The target was a DUF2283 domain-containing protein from Bacillota.

Target sequence: MFVQNLQGNIKYSYDYDHDVLYIYFGEPKVSYDDEAAPGVFIRFSEEDDVITGVVIMDYKKRDVDAVTKHIPIHINFHSINEQLH

Starting minibinder: PSVEERAEAFIRELRRKVENGEFEEAFALIEKLRRDLGLSEIDYAVAKMKLTKVIEAYQAGDEEEFELRMLRASRAIARLFRQAHERALANQ

Modelled complex:
Amino acid sequence: MFVQNLQGNIKYSYDYDHDVLYIYFGEPKVSYDDEAAPGVFIRFSEEDDVITGVVIMDYKKRDVDAVTKHIPIHINFHSINEQLH
Amino acid sequence: PSVEERAEAFIRELRRKVENGEFEEAFALIEKLRRDLGLSEIDYAVAKMKLTKVIEAYQAGDEEEFELRMLRASRAIARLFRQAHERALANQ
């Protein structure tokens, strides 16, 4: 599934087979992951350590309000959820 | 002191706190950094996350991972110092 950029550099993609939400910021960059909470990863550029994305495993099993507190940026999960179908 | 020297001094003190097991003091240094540099909510949260990852490696006794995470934290923090310096120059 491909992510549509809605009003900036934020895109998302959802893996229906594995229930993983990928969120991307800006141009693709070689990145590493830091786990902010079990199954919630913040991605950073290898080059300059700026945030490049978020990965959320078991996405549909989660309370979006609980996930939000582990992510250092504002993400409108309700808007994303409306588009996943 | 130059912006680079200030960043290096901060990073040395942060590392020292972690190596001494002074984790609350290390987080207090990040909070002071927030105030001193006027960090955004995002930059402050990222700095705290980098420190958390450093502490995890330290507590696990994983020296290689500790050095990697310390390097990543150091680069992220040095950028924050540079960005604050550039903002100050732009406001002259």
């Amino acid at each position: 599934m491909f992510v549509q950029n809605l009003q900036g550099n934020i895109k998302y993609s959802y893996d229906y087979d594995h229930d993983v939400l990928y969120i991307y910021f800006g141009e693709p960059k070689v990145s590493y992951d830091d786990e902010a909470a079990p199954g919630v990863f913040i991605r950073f550029s290898e080059e300059d350590d700026v945030i490049t994305g978020v990965v959320i495993m078991d996405y549909k099993k989660r309370d979006v309000d609980a996930v939000t507190k582990h992510i250092p940026i504002h993400i409108n999960f309700h808007s994303i959820n409306e588009q996943l179908h | 002191p130059s912006v680079e020297e200030r960043a290096e001094a901060f990073i040395r003190e942060l590392r020292r706190k972690v190596e001494n097991g002074e984790f609350e003091e290390a987080f207090a240094l990040i909070e002071k950094l927030r105030r001193d540099l006027g960090l955004s909510e995002i930059d402050y949260a990222v700095a705290k996350m980098k420190l958390t990852k450093v502490i995890e490696a330290y507590q696990a006794g994983d020296e290689e991972e500790f050095e990697l995470r310390m390097l990543r934290a150091s680069r992220a923090i040095a950028r924050l110092f540079r960005q604050a310096h550039e903002r100050a120059l732009a406001n002259q």

Nothing here was measured: all structures and outcomes are computed predictions.

## Variant 1: position 72

For binding the target, p.Arg72Tyr was predicted to make the binder inferior to the starting design, which remained the current lead. Arg72, on the binder's fourth helix, had rested against target Tyr32. With tyrosine, the complex could not be modelled reliably. A rigid, neutral ring may have been a poor substitute for a flexible, positive side chain beside this acidic surface.

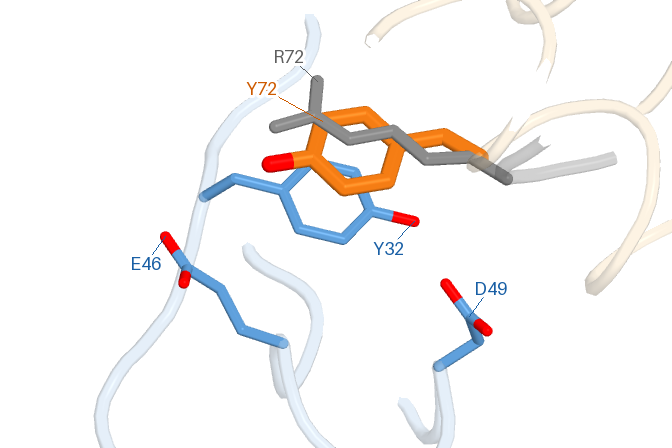
The p.Arg72Tyr substitution near target Tyr32, Glu46 and Asp49, with the old side chain gray, the new one orange and target residues blue. Dashes in these pictures mark polar contacts in a single prediction; the discussion ignores those that don't recur across predictions.

## Variant 2: positions 50 and 75

The predicted effect of p.Lys50Arg + p.Arg75Gly on binding was unfavorable. Binder Lys50, on helix 3, had hydrogen-bonded to target Tyr32, paired with Asp34 and touched Phe44, while binder Arg75 had formed a salt bridge with target Asp49. No dependable pose emerged. Glycine cannot make that bridge and tends to destabilize helices, but the two substitutions were not separated here.

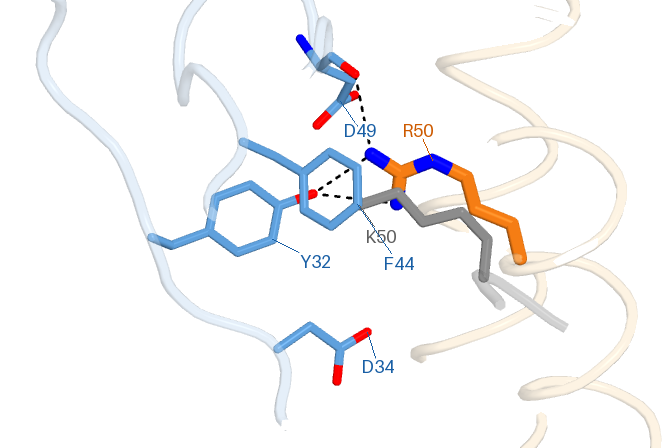
The p.Lys50Arg substitution near target Tyr32, Asp34, Phe44 and Asp49.

## Variant 3: positions 41, 49, 68 and 76

With p.Glu41Pro + p.Met49Phe + p.Leu68Arg + p.Ala76Met, computed binding came out weaker than for the current lead. Of these binder residues, only Met49 had been well engaged, lying against target Asp34, Ala36, Ile42 and Phe44. Ala76 had grazed target Asp49, and the others had no lasting contact. The variant's placement was uncertain, leaving the cause open.

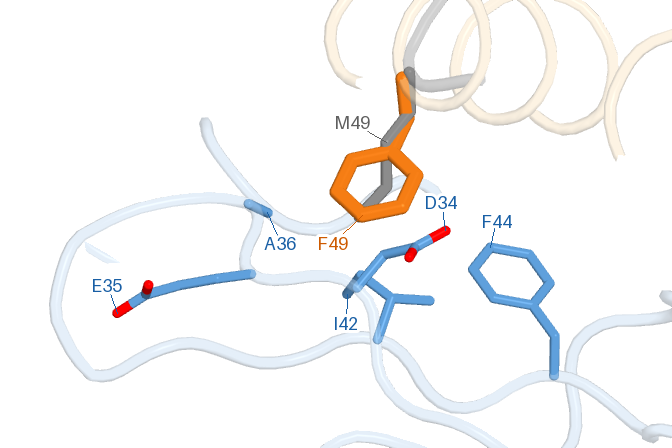
The p.Met49Phe substitution, with the variant laid onto the earlier design's pose, near target Asp34, Ala36, Ile42 and Phe44.

## Variant 4: positions 72 and 79

With p.Arg72Ala + p.Arg79Glu in place, the modelled binder underperformed the current lead. Its Arg72 had leaned on target Tyr32, and its Arg79 on target Asp48 and Val50. Again there was no trustworthy pose. Removing two positive charges and adding a negative one plausibly worked against the target's acidic loop.

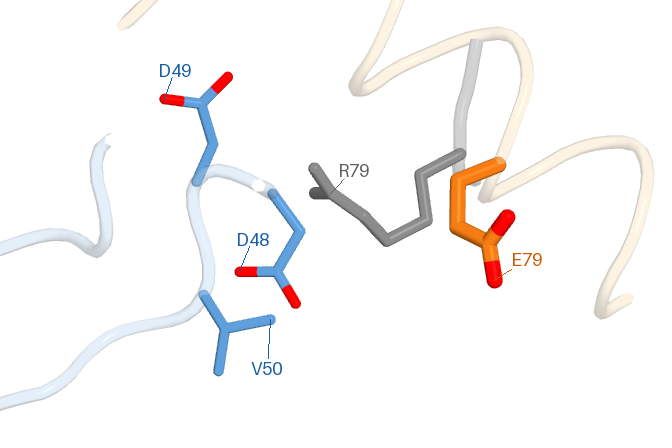
The p.Arg79Glu substitution near target Asp48, Asp49 and Val50.

## Variant 5: position 53

In predicted binding, p.Lys53Arg left the binder on par with the current lead, and it was not kept. The helix 3 lysine had simply touched target Asp34, whereas arginine added a salt bridge. However, binder Lys50 switched its own bridge from Asp34 to target Asp49, and binder Met49 lost touch with target Asp34 and Ala36. Gains and losses apparently cancelled.

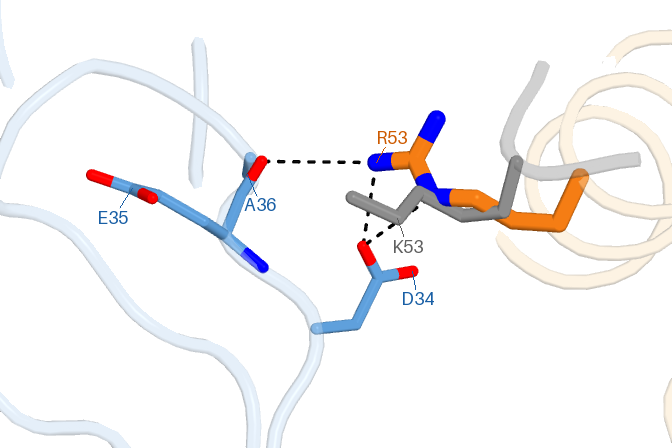
The p.Lys53Arg substitution near target Asp34, Glu35 and Ala36.

## Variant 6: position 49

On its own, p.Met49Phe had a favorable predicted effect on binding and became the current lead. Phenylalanine met the same target residues as methionine: Asp34, Ala36, Ile42 and Phe44. Its broad, rigid ring probably filled this largely nonpolar patch better. Binder Arg69 also replaced Lys50 as a salt-bridge partner of target Asp34. Variant 3's setback therefore likely involved its other substitutions.

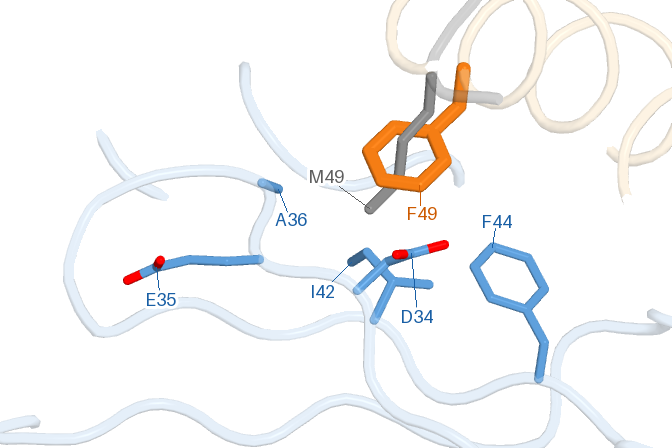
The p.Met49Phe substitution near target Asp34, Ala36, Ile42 and Phe44.

## Variant 7: positions 53, 69, 76 and 79

With p.Lys53Arg + p.Arg69Glu + p.Ala76Gln + p.Arg79Lys, predicted binding was weaker than for the current lead. Binder Lys53 had contacted target Asp34 and the Glu35 backbone, and Arg69 had paired with Asp34. Binder Ala76 had brushed target Asp49, and Arg79 had touched Val50. The new complex was too uncertain to interpret. Repulsion between the new glutamate and Asp34 was a possible but untested explanation.

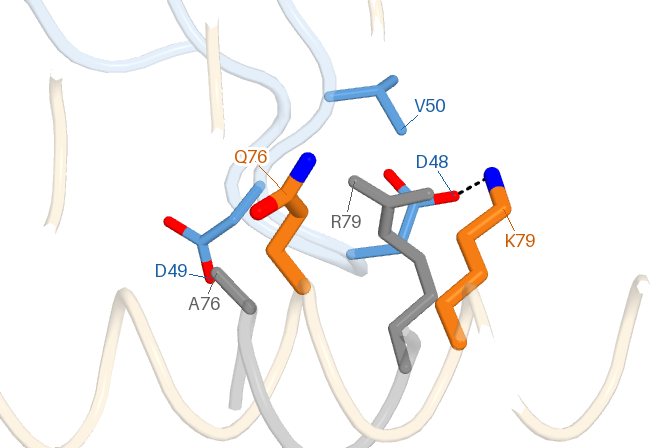
The p.Arg79Lys and p.Ala76Gln substitutions near target Asp48, Asp49 and Val50.

## Variant 8: positions 30, 45, 60 and 69

Carrying p.Ile30Leu + p.Ala45Gly + p.Ala60Arg + p.Arg69His, the binder was predicted to outperform the current lead, and all four substitutions were carried forward. Binder positions 30 and 60 had no steady target contact before or after. Gly45 only skimmed target Pro72, where alanine had nestled, and His69 only grazed target Asp34, giving up arginine's salt bridge. These contacts did not explain the gain, and no single substitution could be credited.

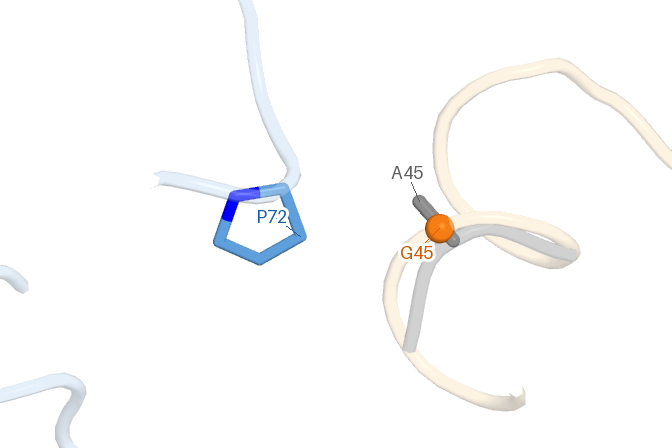
The p.Ala45Gly substitution near target Pro72.

## Variant 9: position 50

As far as modelled binding went, p.Lys50Arg made the binder about as good as the current lead, so lysine stayed. Arginine preserved the hydrogen bond to target Tyr32 and the contact with Phe44, adding a salt bridge to Asp34 and a hydrogen bond to the Asp49 backbone. Meanwhile, binder Lys53 lost target Asp34 and binder Arg72 lost target Asp49. Either long, basic side chain seemed adequate, pointing to p.Arg75Gly as the likelier problem in variant 2.

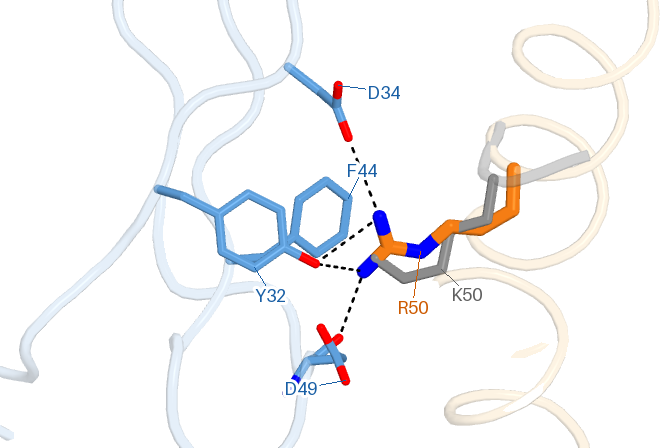
The p.Lys50Arg substitution near target Tyr32, Asp34, Phe44 and Asp49.

## Variant 10: position 53

In this background, p.Lys53Arg was computed to be favorable for binding and became the current lead. Arginine kept the hydrogen bond to the target's Glu35 backbone and added a salt bridge with Asp34, while binder Arg72 lost its own bridge to that aspartate. Binder Phe49 now reached target Pro72 in place of Val46. Unlike in variant 5, position 49 lost no contacts, which may explain the different result.

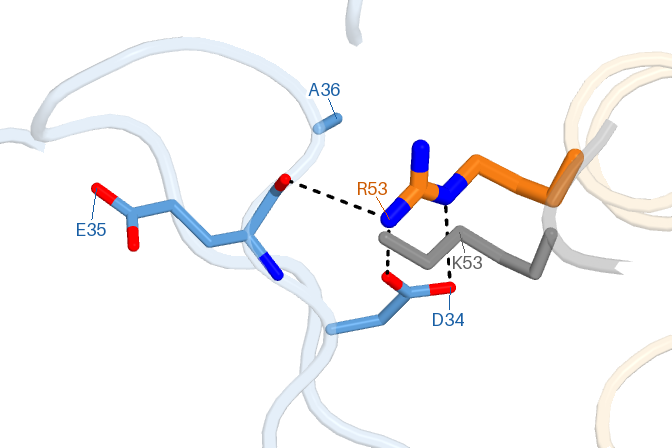
The p.Lys53Arg substitution near target Asp34, Glu35 and Ala36.

## Variant 11: positions 46 and 53

With p.Val46Ile + p.Arg53Lys, predicted binding came out far weaker than for the current lead. Binder Val46, on helix 3, had sat against target Phe44 and Ile51, whereas isoleucine touched Ile51 and Pro72. Lysine gave up position 53's salt bridge with target Asp34, although binder Arg72 regained one. Binder Phe49 also lost target Pro72. Both substitutions could have contributed.

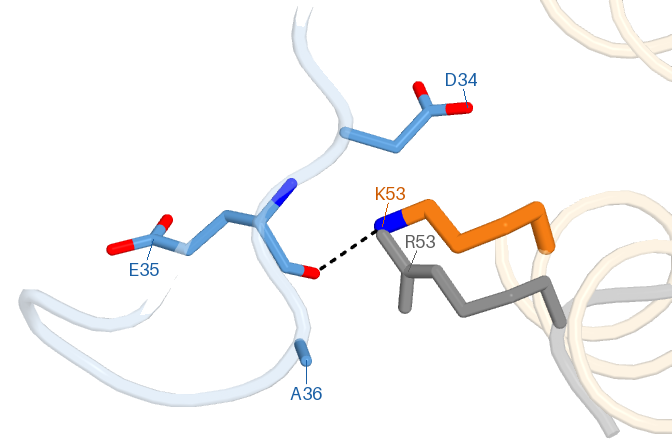
The p.Arg53Lys substitution near target Asp34, Glu35 and Ala36.

## Variant 12: position 46

With only p.Val46Ile in place, the binder underperformed the current lead in the prediction. Isoleucine touched target Phe44 and Ile51 just as valine had, so the contacts offered no explanation, though the extra carbon may have crowded a snug site. The drop was smaller than in variant 11, suggesting that lysine at position 53 had added to that loss.

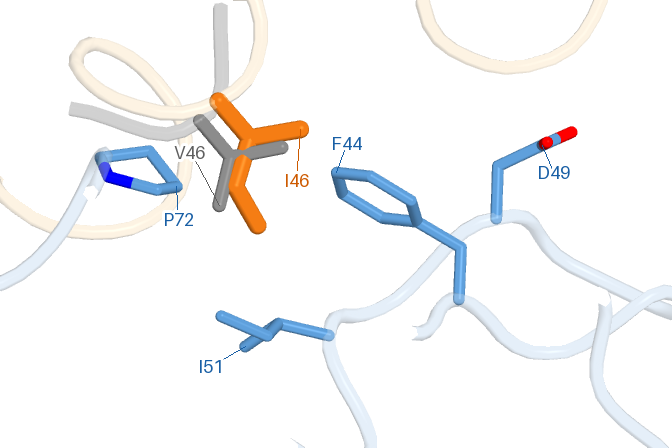
The p.Val46Ile substitution near target Phe44, Asp49, Ile51 and Pro72.

## Variant 13: position 49

For binding the target, p.Phe49Glu was expected to make the binder far inferior to the current lead. Glutamate still touched target Asp34 and Phe44 but lost Ala36, Ile42 and Pro72, and it put a negative charge close to Asp34. Binder Arg53 also lost its salt bridge and backbone hydrogen bond. Lost nonpolar packing and charge repulsion probably compounded each other.

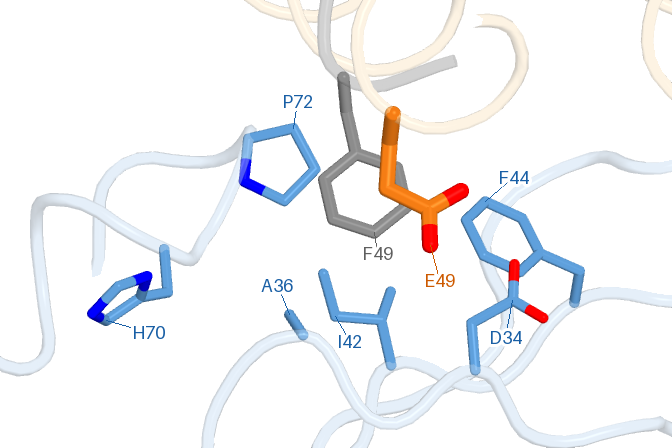
The p.Phe49Glu substitution near target Asp34, Ala36, Ile42, Phe44 and Pro72.

## Variant 14: positions 50 and 72

The computed effect of p.Lys50Leu + p.Arg72Val on binding was strongly unfavorable. Binder Lys50 had hydrogen-bonded to target Tyr32, touched Phe44 and paired with Asp49, while binder Arg72 had also lain against Tyr32. No credible pose was found. These shorter, nonpolar side chains can form neither hydrogen bonds nor salt bridges, which likely mattered, although their individual shares remained unknown.

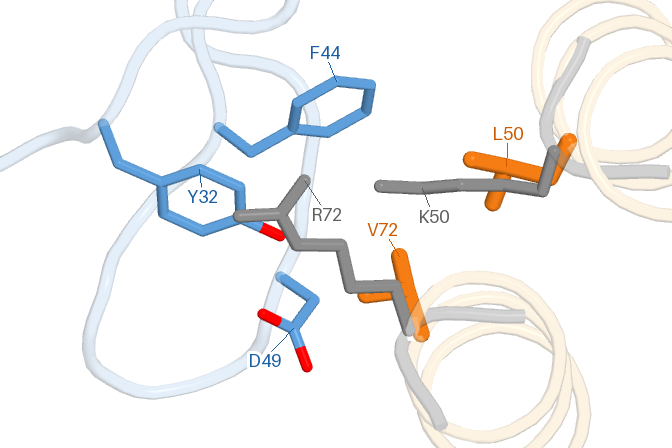
The p.Lys50Leu and p.Arg72Val substitutions near target Tyr32, Phe44 and Asp49.

## Variant 15: position 66

With p.Phe66Tyr, modelled binding was about equal to that of the current lead, and phenylalanine was retained. Neither ring made lasting contact with the target from this position on the binder's fourth helix, so the added hydroxyl presumably had little to offer.

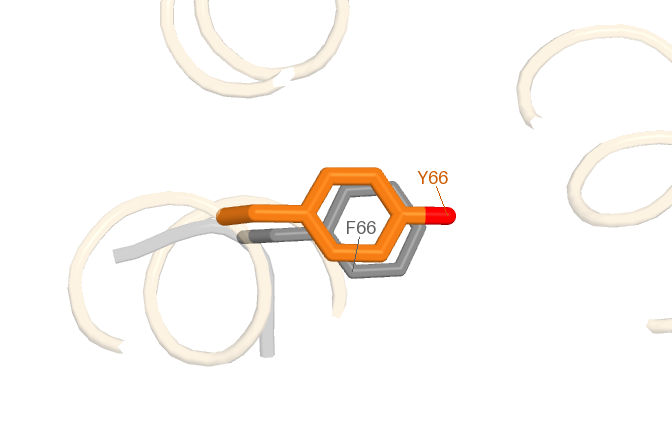
The p.Phe66Tyr substitution, with no target residue close enough to be drawn.

## Variant 16: positions 46 and 50

Once p.Val46Ala + p.Lys50Val were in place, the binder was predicted to fall far short of the current lead. Binder Ala46 kept target Ile51 but lost Phe44. Binder Val50 still touched Phe44 but lacked lysine's hydrogen bond to target Tyr32 and salt bridge with Asp49. Binder Arg72 gained bonds to target Tyr32 and Asp34, and Arg79 paired with Asp48, yet these apparently could not compensate for shortening both helix 3 side chains.

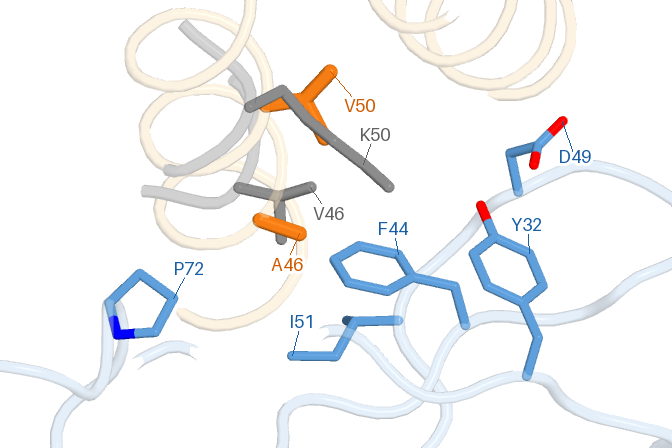
The p.Val46Ala and p.Lys50Val substitutions near target Tyr32, Phe44, Asp49 and Ile51.

## Variant 17: positions 42 and 53

In predicted binding, p.Ile42Asp + p.Arg53Lys made the binder superior to the current lead, and both were kept. Binder Asp42, on helix 3, preserved isoleucine's contact with target Ile73 and added a hydrogen bond to the His74 backbone. Position 53 lost its salt bridge with target Asp34, while binder Arg72 gained one.

Restoring lysine left Asp42 as the only difference from variant 8, which this design also surpassed in the predictions. That pointed to the aspartate, probably because it could accept a backbone hydrogen bond that isoleucine could not.

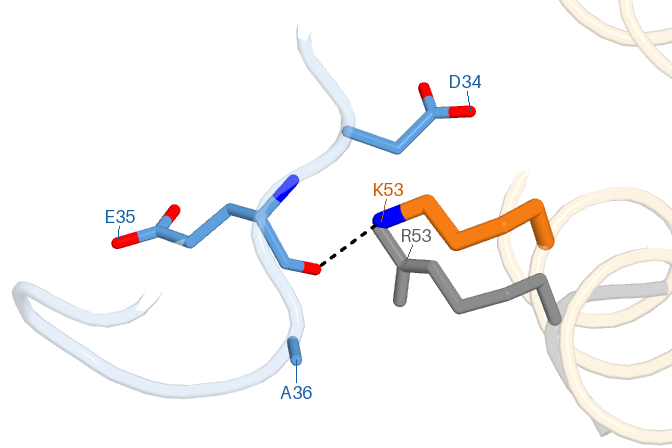
The p.Arg53Lys substitution near target Asp34, Glu35 and Ala36.

## What this target wants from a binder

Variant 17 was the best design overall, with a confidently modelled interface and far better predicted binding than the start. It carried p.Ile30Leu + p.Ile42Asp + p.Ala45Gly + p.Met49Phe + p.Ala60Arg + p.Arg69His.

Final sequence: PSVEERAEAFIRELRRKVENGEFEEAFALLEKLRRDLGLSEDDYGVAKFKLTKVIEAYQRGDEEEFELHMLRASRAIARLFRQAHERALANQ

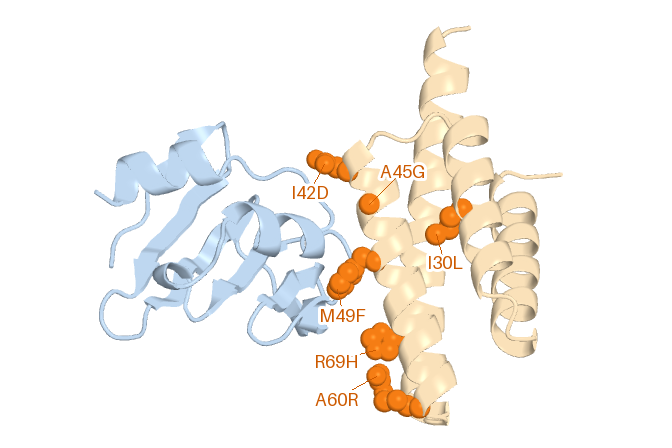
The whole final complex, with the target pale blue, the binder pale orange and side chains that differ from the start as orange spheres.

On the binder's third helix, the predictions favored phenylalanine at position 49, covering target Ala36, Ile42, Phe44 and Pro72. They also favored valine at binder position 46 and aspartate at 42, within reach of the target's His74 backbone. Binder position 50 suited lysine or arginine, either of which could hydrogen-bond to target Tyr32. Both also worked at binder position 53 beside target Asp34, where arginine's advantage depended on the background.

On helix 4, the predictions favored keeping binder Arg72, Arg75 and Arg79 facing target Tyr32 and the acidic residues Asp34, Asp48 and Asp49, although only Arg72 was tested alone.

They argued against glutamate at binder position 49, isoleucine at 46 and tyrosine at 72. On the less direct evidence of combined substitutions, they also disfavored nonpolar side chains at binder position 50 and acidic ones facing the target's aspartates.